The target is a DUF2808 domain-containing protein from Nostocaceae.

Its sequence is: MKKLIHAVALTLTIASLSSAAYGTTTMKNSGFPDVVGAVQFPQNKAKIVRDSFKLEIPQDSRALSQMTIAVPKGVTVRNDIELSNQFGQKIAANITVNGRTITTVFPQQVAPGTELNIVLNRVLISGTSNAWLYPVSVRFVGMNADIPIGVFRLQIY

We start from this 68-residue minibinder: QSVAPPPPSVSSYEGVSLDRLKEFKDWLIANEEKFKELLYDSDMKEYLDDFLKLKEVVIKAIEEKESQ

Predicted structure:
């Protein structure tokens, strides 16, 4: 079991399986969380919006102790942030917004197999862009380093 | 006093096992092109720079552990 290899390959590469109903298993690069969704409401150039981000933590990941999201220039995020799992249950978190950095500490960890939903409420858009990029990093339990894992990309029309 | 979290480019890896460091290195290498594509020409280029610096730190940490 070679976990944590090639987390980018969300849909790749376990060659061997070819059942349409069961599906070709594309191994997510094993043991790393993955960005699986990002959307802005409304998805236009409104000045106050709600952003919804989704991060998948695979079953073979380590648990998360922390998540950090970088906020692009031209966007102001308020500390009006909701975190929940795939069942709609709130995830306990200590959230700090400092300048253009959102830091989330999970006192009870986020378990492998969790789909983490992140909602940024009443986000203020002062800049202009066709897409807003929010890089995201995580810290695994037992680690002293943050690991970049992806970018939430909000397409604007 | 407001304390920003440190950037991901700096950490102590001396307490991290060699196997775990190798997992991080493999992941960083596999994702480098994706991060370049998304961030090269954006106001988040500093994040790409930190990612690349982290890769170098992890490689050095592996070399130090292997030389013992």

Every structure and outcome here is a computed prediction about the interface, with no experiment behind it.

Our first mutant has glutamine in place of Lys34, a residue in the binder's first helix with no lasting contact with the target. Compared with the starting design, our reference, the modelled interaction is essentially unchanged. The binder shifts its position, but the glutamine finds no steady partner either, which is probably why the change matters so little. We keep the reference.

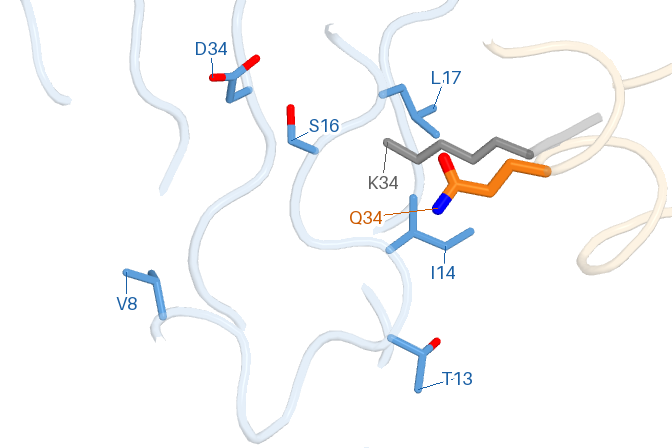
Glutamine (orange) in place of binder Lys34 (gray), with target residues including Ile14, Leu17 and Asp34 in blue. These views use one predicted model apiece and draw its polar contacts as dashes; some don't hold up in repeat predictions, and the text doesn't count them.

Next come glycine in place of Pro6 and alanine in place of Tyr47. The proline is in a loop and has no steady partner. Tyr47, in the second helix, lies against target Pro135 and Pro148 and hydrogen-bonds to Ser137 and the Val136 backbone. The modelled interaction gets weaker, and the binder can no longer be placed reliably. Losing the tyrosine's ring and hydroxyl is the likely cause, though this pair cannot separate the two changes.

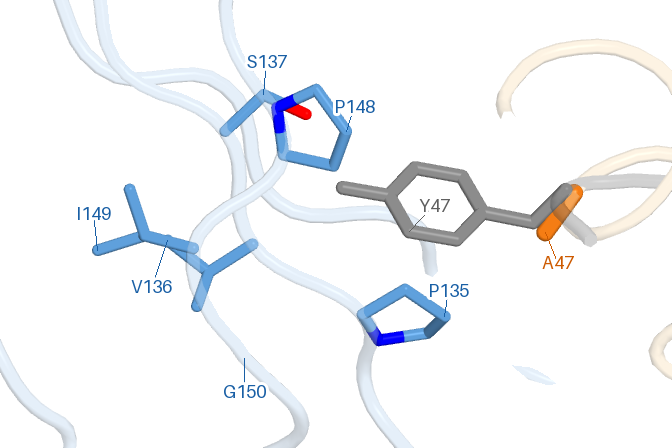
Alanine in place of binder Tyr47, laid onto the earlier design's pose, with target Pro135, Val136, Ser137 and Pro148.

Now take valine in place of Tyr47 alone, at that same site by the target's prolines. Again we get a weaker modelled interaction and no trustworthy placement. So this position matters by itself, and a short hydrophobic side chain apparently cannot stand in for a ring that also makes hydrogen bonds.

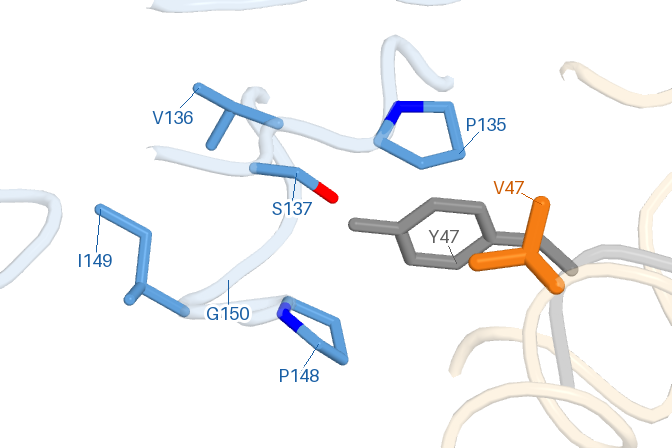
Valine in place of binder Tyr47, with target Pro135, Val136, Ser137 and Pro148.

One turn along the second helix, we have tyrosine in place of Asp50, which makes no stable contact. The modelled interaction gets much stronger, and this mutant becomes the reference. Tyr50 rests on target Pro148 and hydrogen-bonds to the Asp146 backbone. The binder also resettles: its Ser2 backbone bonds to target Thr101, its Leu39 meets target Pro135, and its Asp43 forms a salt bridge with target Arg100. Tyrosine seems to span a gap that aspartate cannot, though the new seating may supply part of the gain.

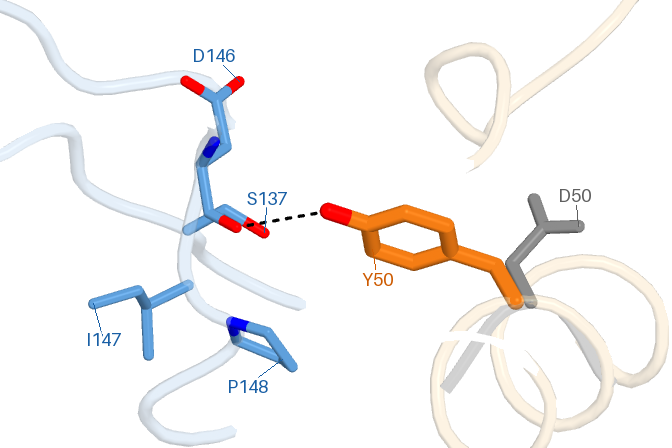
Tyrosine in place of binder Asp50, with target Ser137, Asp146, Ile147 and Pro148.

What about tyrosine in place of Val16, a loop residue that touches target Met143? This weakens the modelled interaction. The ring still touches only Met143, while binder Tyr13 loses its contact with that methionine and binder Gln1 picks up target Arg100. The extra bulk may crowd a neighbour without finding any new partner. Valine stays.

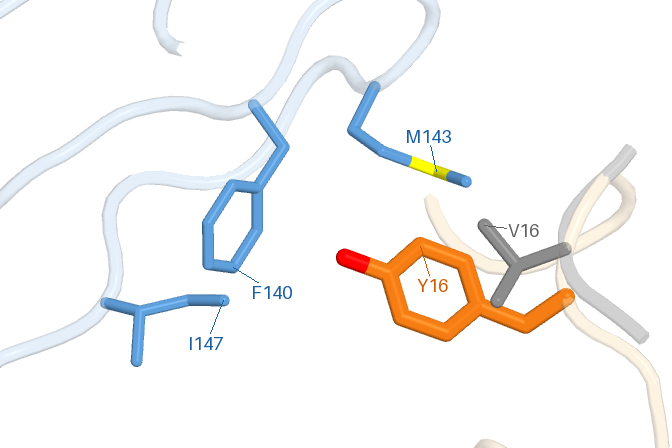
Tyrosine in place of binder Val16, with target Phe140, Met143 and Ile147.

The next mutant carries isoleucine in place of Phe24 and valine in place of Phe51. From the first helix, Phe24 touches target Phe32 and Ile147; from the second, Phe51 touches target Pro148. The modelled interaction gets stronger, and both changes enter the reference. Ile24 keeps the old partners and adds target Met143. Val51 stays on target Pro148, although binder Tyr50 slips off it. Compact, branched side chains may fit this hydrophobic surface more comfortably, but we cannot credit either change alone.

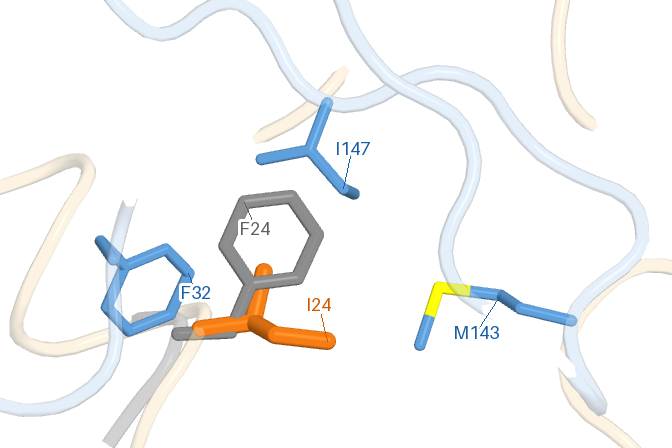
Isoleucine in place of binder Phe24, with target Phe32, Met143 and Ile147.

Near the binder's N terminus, consider glutamate in place of Val3, which sits against target Ala70 and Arg100. Here the modelled interaction weakens. Glutamate only grazes target Arg100 and Thr101, with no salt bridge. Binder Tyr50 regains target Pro148, but the binder's N-terminal stretch loses its contacts with target Gly99 and Asp146 and its hydrogen bond to Thr101. The valine, which we keep, probably holds this stretch down through nonpolar contact.

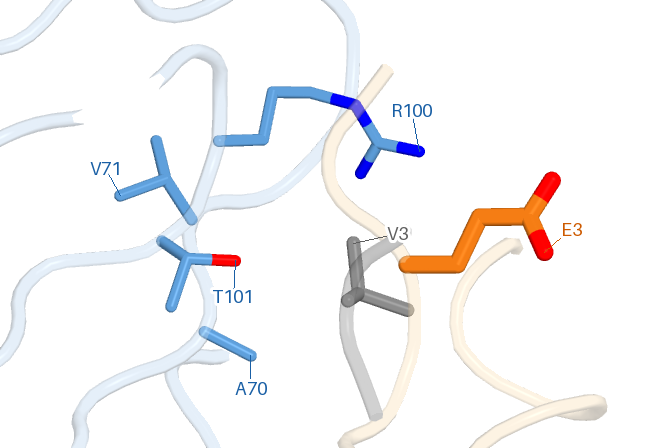
Glutamate in place of binder Val3, with target Ala70, Val71, Arg100 and Thr101.

Now we have glutamate in place of Asp43 and tyrosine in place of Leu54. Asp43, in the loop between the helices, touches target Pro72 and Lys73, bonds to the Lys73 backbone and pairs with Arg100. Leu54, in the second helix, covers target Ile147 and Pro148. The modelled interaction holds steady, so the reference stands. Glutamate reproduces the aspartate's interactions, and tyrosine adds a hydrogen bond to the target's Asp146 backbone. The helices gain some contacts while the binder's N terminus loses others, so the effects may cancel.

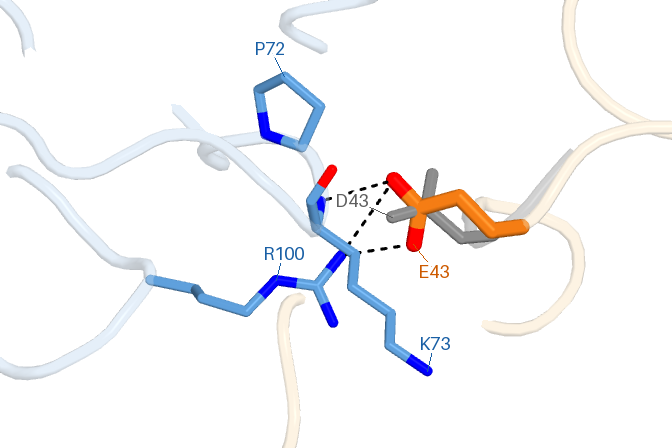
Glutamate in place of binder Asp43, with target Pro72, Lys73 and Arg100.

Phenylalanine in place of Tyr13 removes just a hydroxyl from a loop residue that touches target Ala145. The result is a stronger modelled interaction and a new reference. The ring now reaches target Met143 and Ile147 as well. Binder Ser12 gains target Ala145, and binder Tyr50 returns to target Pro148. Without its polar tip, the ring can presumably settle further into this nonpolar patch.

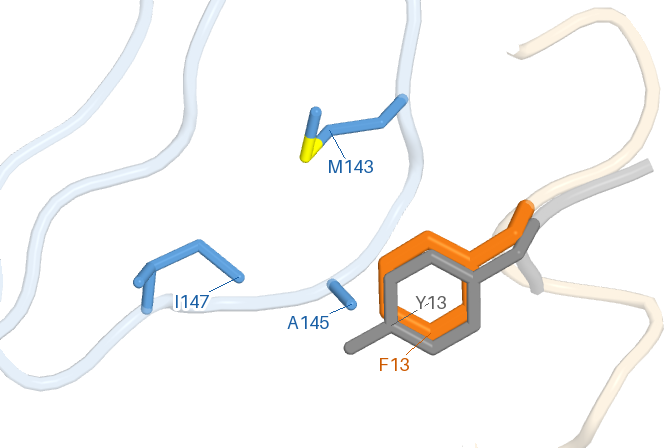
Phenylalanine in place of binder Tyr13, with target Met143, Ala145 and Ile147.

Next, tyrosine in place of Trp27 comes with glutamate in place of Ser42. Trp27, in the first helix, lies against target Phe32 and Ile149 and hydrogen-bonds to the Pro148 backbone. The loop serine just brushes target Leu133. We see no real difference in the modelled interaction, and neither change is kept. Tyr27 holds the same hydrophobic partners, adds target Ile147 and bonds to the Ile149 backbone instead, while Glu42 has no steady partner. Salt bridges appear from binder Lys34 to target Asp34 and from binder Glu37 to target Arg153, as some nonpolar contacts elsewhere fade. Another aromatic hydrogen-bond donor seems able to do the tryptophan's job.

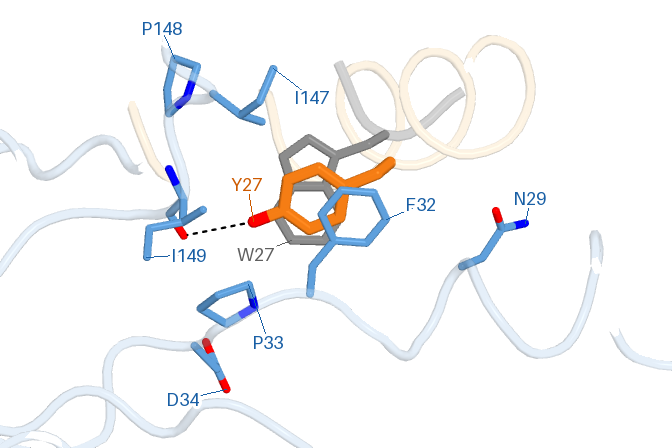
Tyrosine in place of binder Trp27, with target Phe32, Ile147, Pro148 and Ile149.

Take valine in place of Phe13, together with phenylalanine in place of Leu54. Phe13 covers target Met143, Ala145 and Ile147, and the leucine touches target Ile147 and Pro148. The modelled interaction comes out weaker. Val13 hardly reaches its patch, and although Phe54 adds target Ala145, binder Trp27 loses its hydrogen bond. Removing the ring at position 13 is a plausible cause, but the larger residue at 54 may contribute.

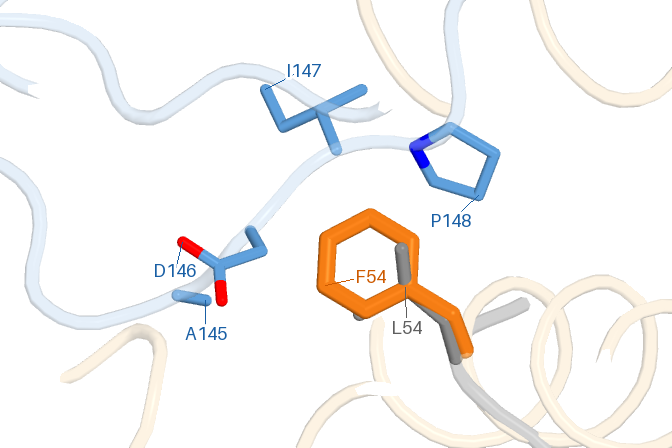
Phenylalanine in place of binder Leu54, with target Ala145, Asp146, Ile147 and Pro148.

Another mutant combines threonine in place of Val16 with isoleucine in place of Trp27. The valine touches target Met143, and the tryptophan holds target Phe32, Ile149 and the Pro148 backbone. The modelled interaction gets much weaker. Threonine only skims the methionine, and isoleucine touches target Asn29 and Phe32 but lets go of the strand. The binder moves, its Asn31 takes over the strand contacts, and its Ser2 loses the bond to target Thr101. I suspect the missing indole ring, though both positions lose contact.

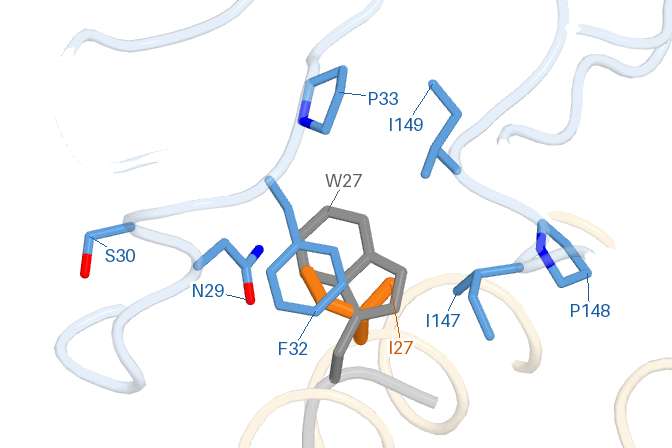
Isoleucine in place of binder Trp27, with target Asn29, Phe32, Pro148 and Ile149.

At the very tip of the binder, we have tyrosine in place of Gln1, which touches target Gly99 and Arg100. This leaves the modelled interaction about where it was, and glutamine stays. Tyrosine keeps only the Gly99 contact, suggesting that this terminal side chain contributes little.

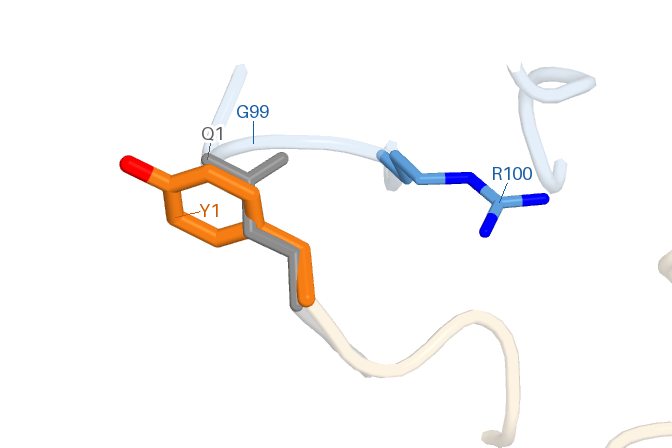
Tyrosine in place of binder Gln1, with target Gly99 and Arg100.

Now isoleucine in place of Val3 is paired with serine in place of Trp27. The valine sits on target Ala70 and Arg100, while the tryptophan bridges target Phe32 and the strand at Pro148 and Ile149. The modelled interaction weakens sharply. Ile3 keeps the valine's partners, but Ser27 retains only target Phe32. The binder shifts, with its Asn31 again stepping onto the strand and its N terminus losing contacts. That points toward position 27, where serine is probably too short to bridge the site, without isolating it.

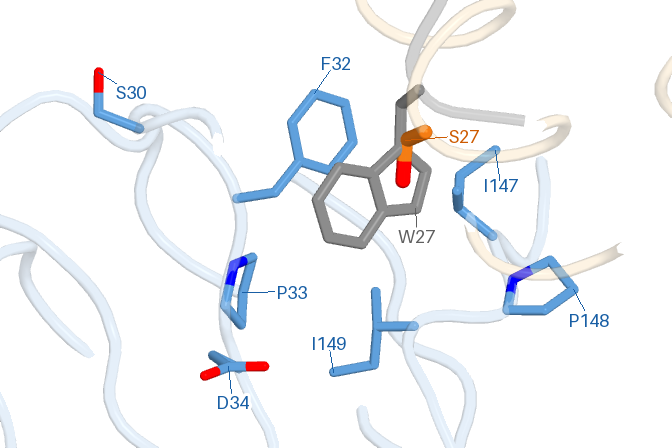
Serine in place of binder Trp27, with target Phe32, Ile147, Pro148 and Ile149.

How about histidine in place of Gln1, the residue beside target Gly99 and Arg100? The modelled interaction is much the same, and we keep the reference. Histidine stays on Gly99 and trades Arg100 for contact and a hydrogen bond with target Asn98. A new bond at a presumably mobile chain end seems to buy little.

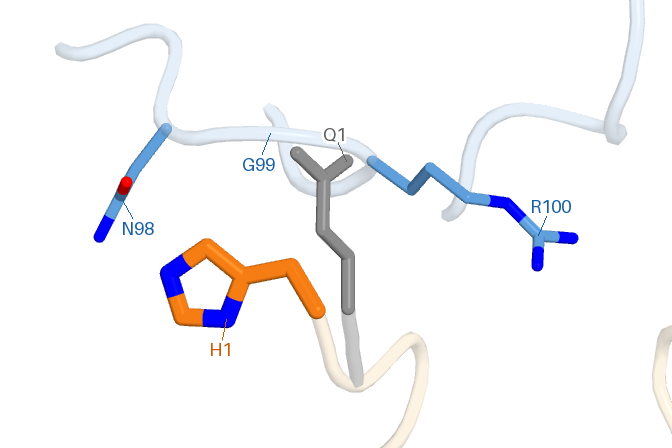
Histidine in place of binder Gln1, with target Asn98, Gly99 and Arg100.

Consider methionine in place of Trp27 with tryptophan in place of Tyr47. Both old residues combine ring contacts with hydrogen bonds, the first to the target's Pro148 backbone and the second to its Ser137 and Val136 backbone. A far weaker modelled interaction follows. The binder shifts, and its Met27 touches only target Phe32. Trp47 spreads over target Pro135, Pro148, Gly150 and Val151, but the hydrogen bonds at both positions are gone. Hydrophobic bulk apparently cannot replace them, although we cannot divide the loss between the changes.

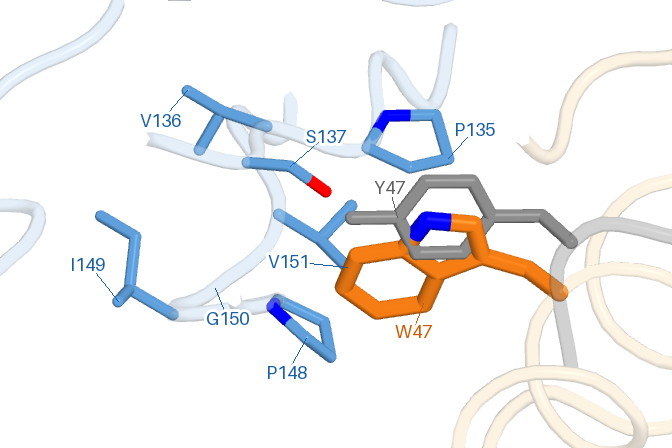
Tryptophan in place of binder Tyr47, with target Pro135, Ser137, Pro148, Gly150 and Val151.

Then we have glutamine in place of Lys34 with phenylalanine in place of Met44. The lysine lightly brushes target Ser19, and the methionine, between the helices, nestles against target Ala70, Val71, Pro72 and Pro135. The modelled interaction is effectively level, so neither change is carried forward. Gln34 has no lasting partner. Phe44 keeps the methionine's contacts and adds target Leu133, while binder Val3 loses target Ala70. This site seems to accept either large hydrophobic side chain.

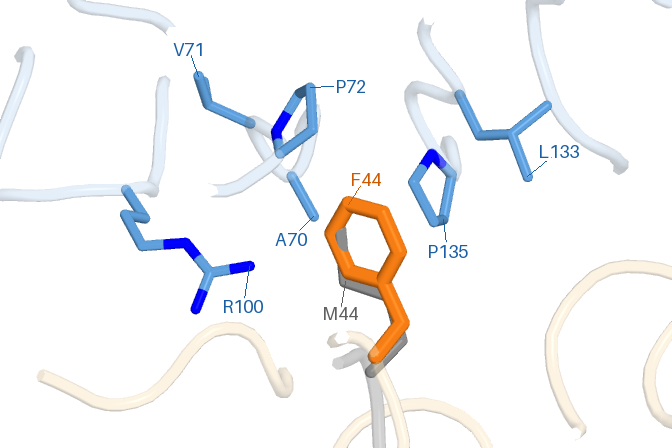
Phenylalanine in place of binder Met44, with target Ala70, Val71, Pro72, Leu133 and Pro135.

That leaves our reference as the best design overall: QSVAPPPPSVSSFEGVSLDRLKEIKDWLIANEEKFKELLYDSDMKEYLDYVLKLKEVVIKAIEEKESQ

It has phenylalanine in place of Tyr13, isoleucine in place of Phe24, tyrosine in place of Asp50 and valine in place of Phe51. Its interface is confidently predicted, and its modelled interaction is much stronger than that of the starting design.

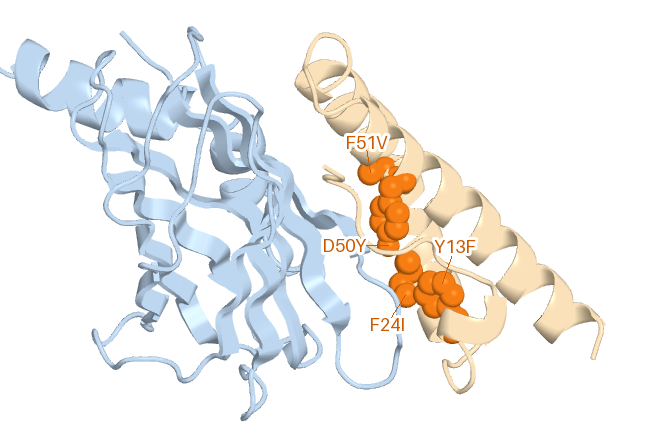
The whole final complex, with the target pale blue, the binder pale orange and the side chains that differ from the start as orange spheres.

So what does this target want? The predictions favor a hydrophobic face laid along the target strand from Ile147 to Val151, with aromatic side chains that also hydrogen-bond to the target's backbone. On the binder, that means tyrosine at 47, tyrosine at 50, and tryptophan, or perhaps tyrosine, at 27. Binder Phe35, Leu38 and Leu39 line the same strand, although no mutant tests them.

Around that core, the predictions favor phenylalanine at 13 and valine at 16 by target Met143, and the pairing of isoleucine at 24 with valine at 51. Leucine suffices at 54. Toward target Ala70 and Arg100, the modelled interface uses a small hydrophobic residue at 3, an acid at 43 and a large hydrophobic residue at 44, while binder positions 1 and 34 look tolerant. The predictions argue against glutamate at 3, a bulky ring at 16, probably a small side chain at 13, and above all any replacement at 27 or 47 that gives up the combination of a ring and a hydrogen bond.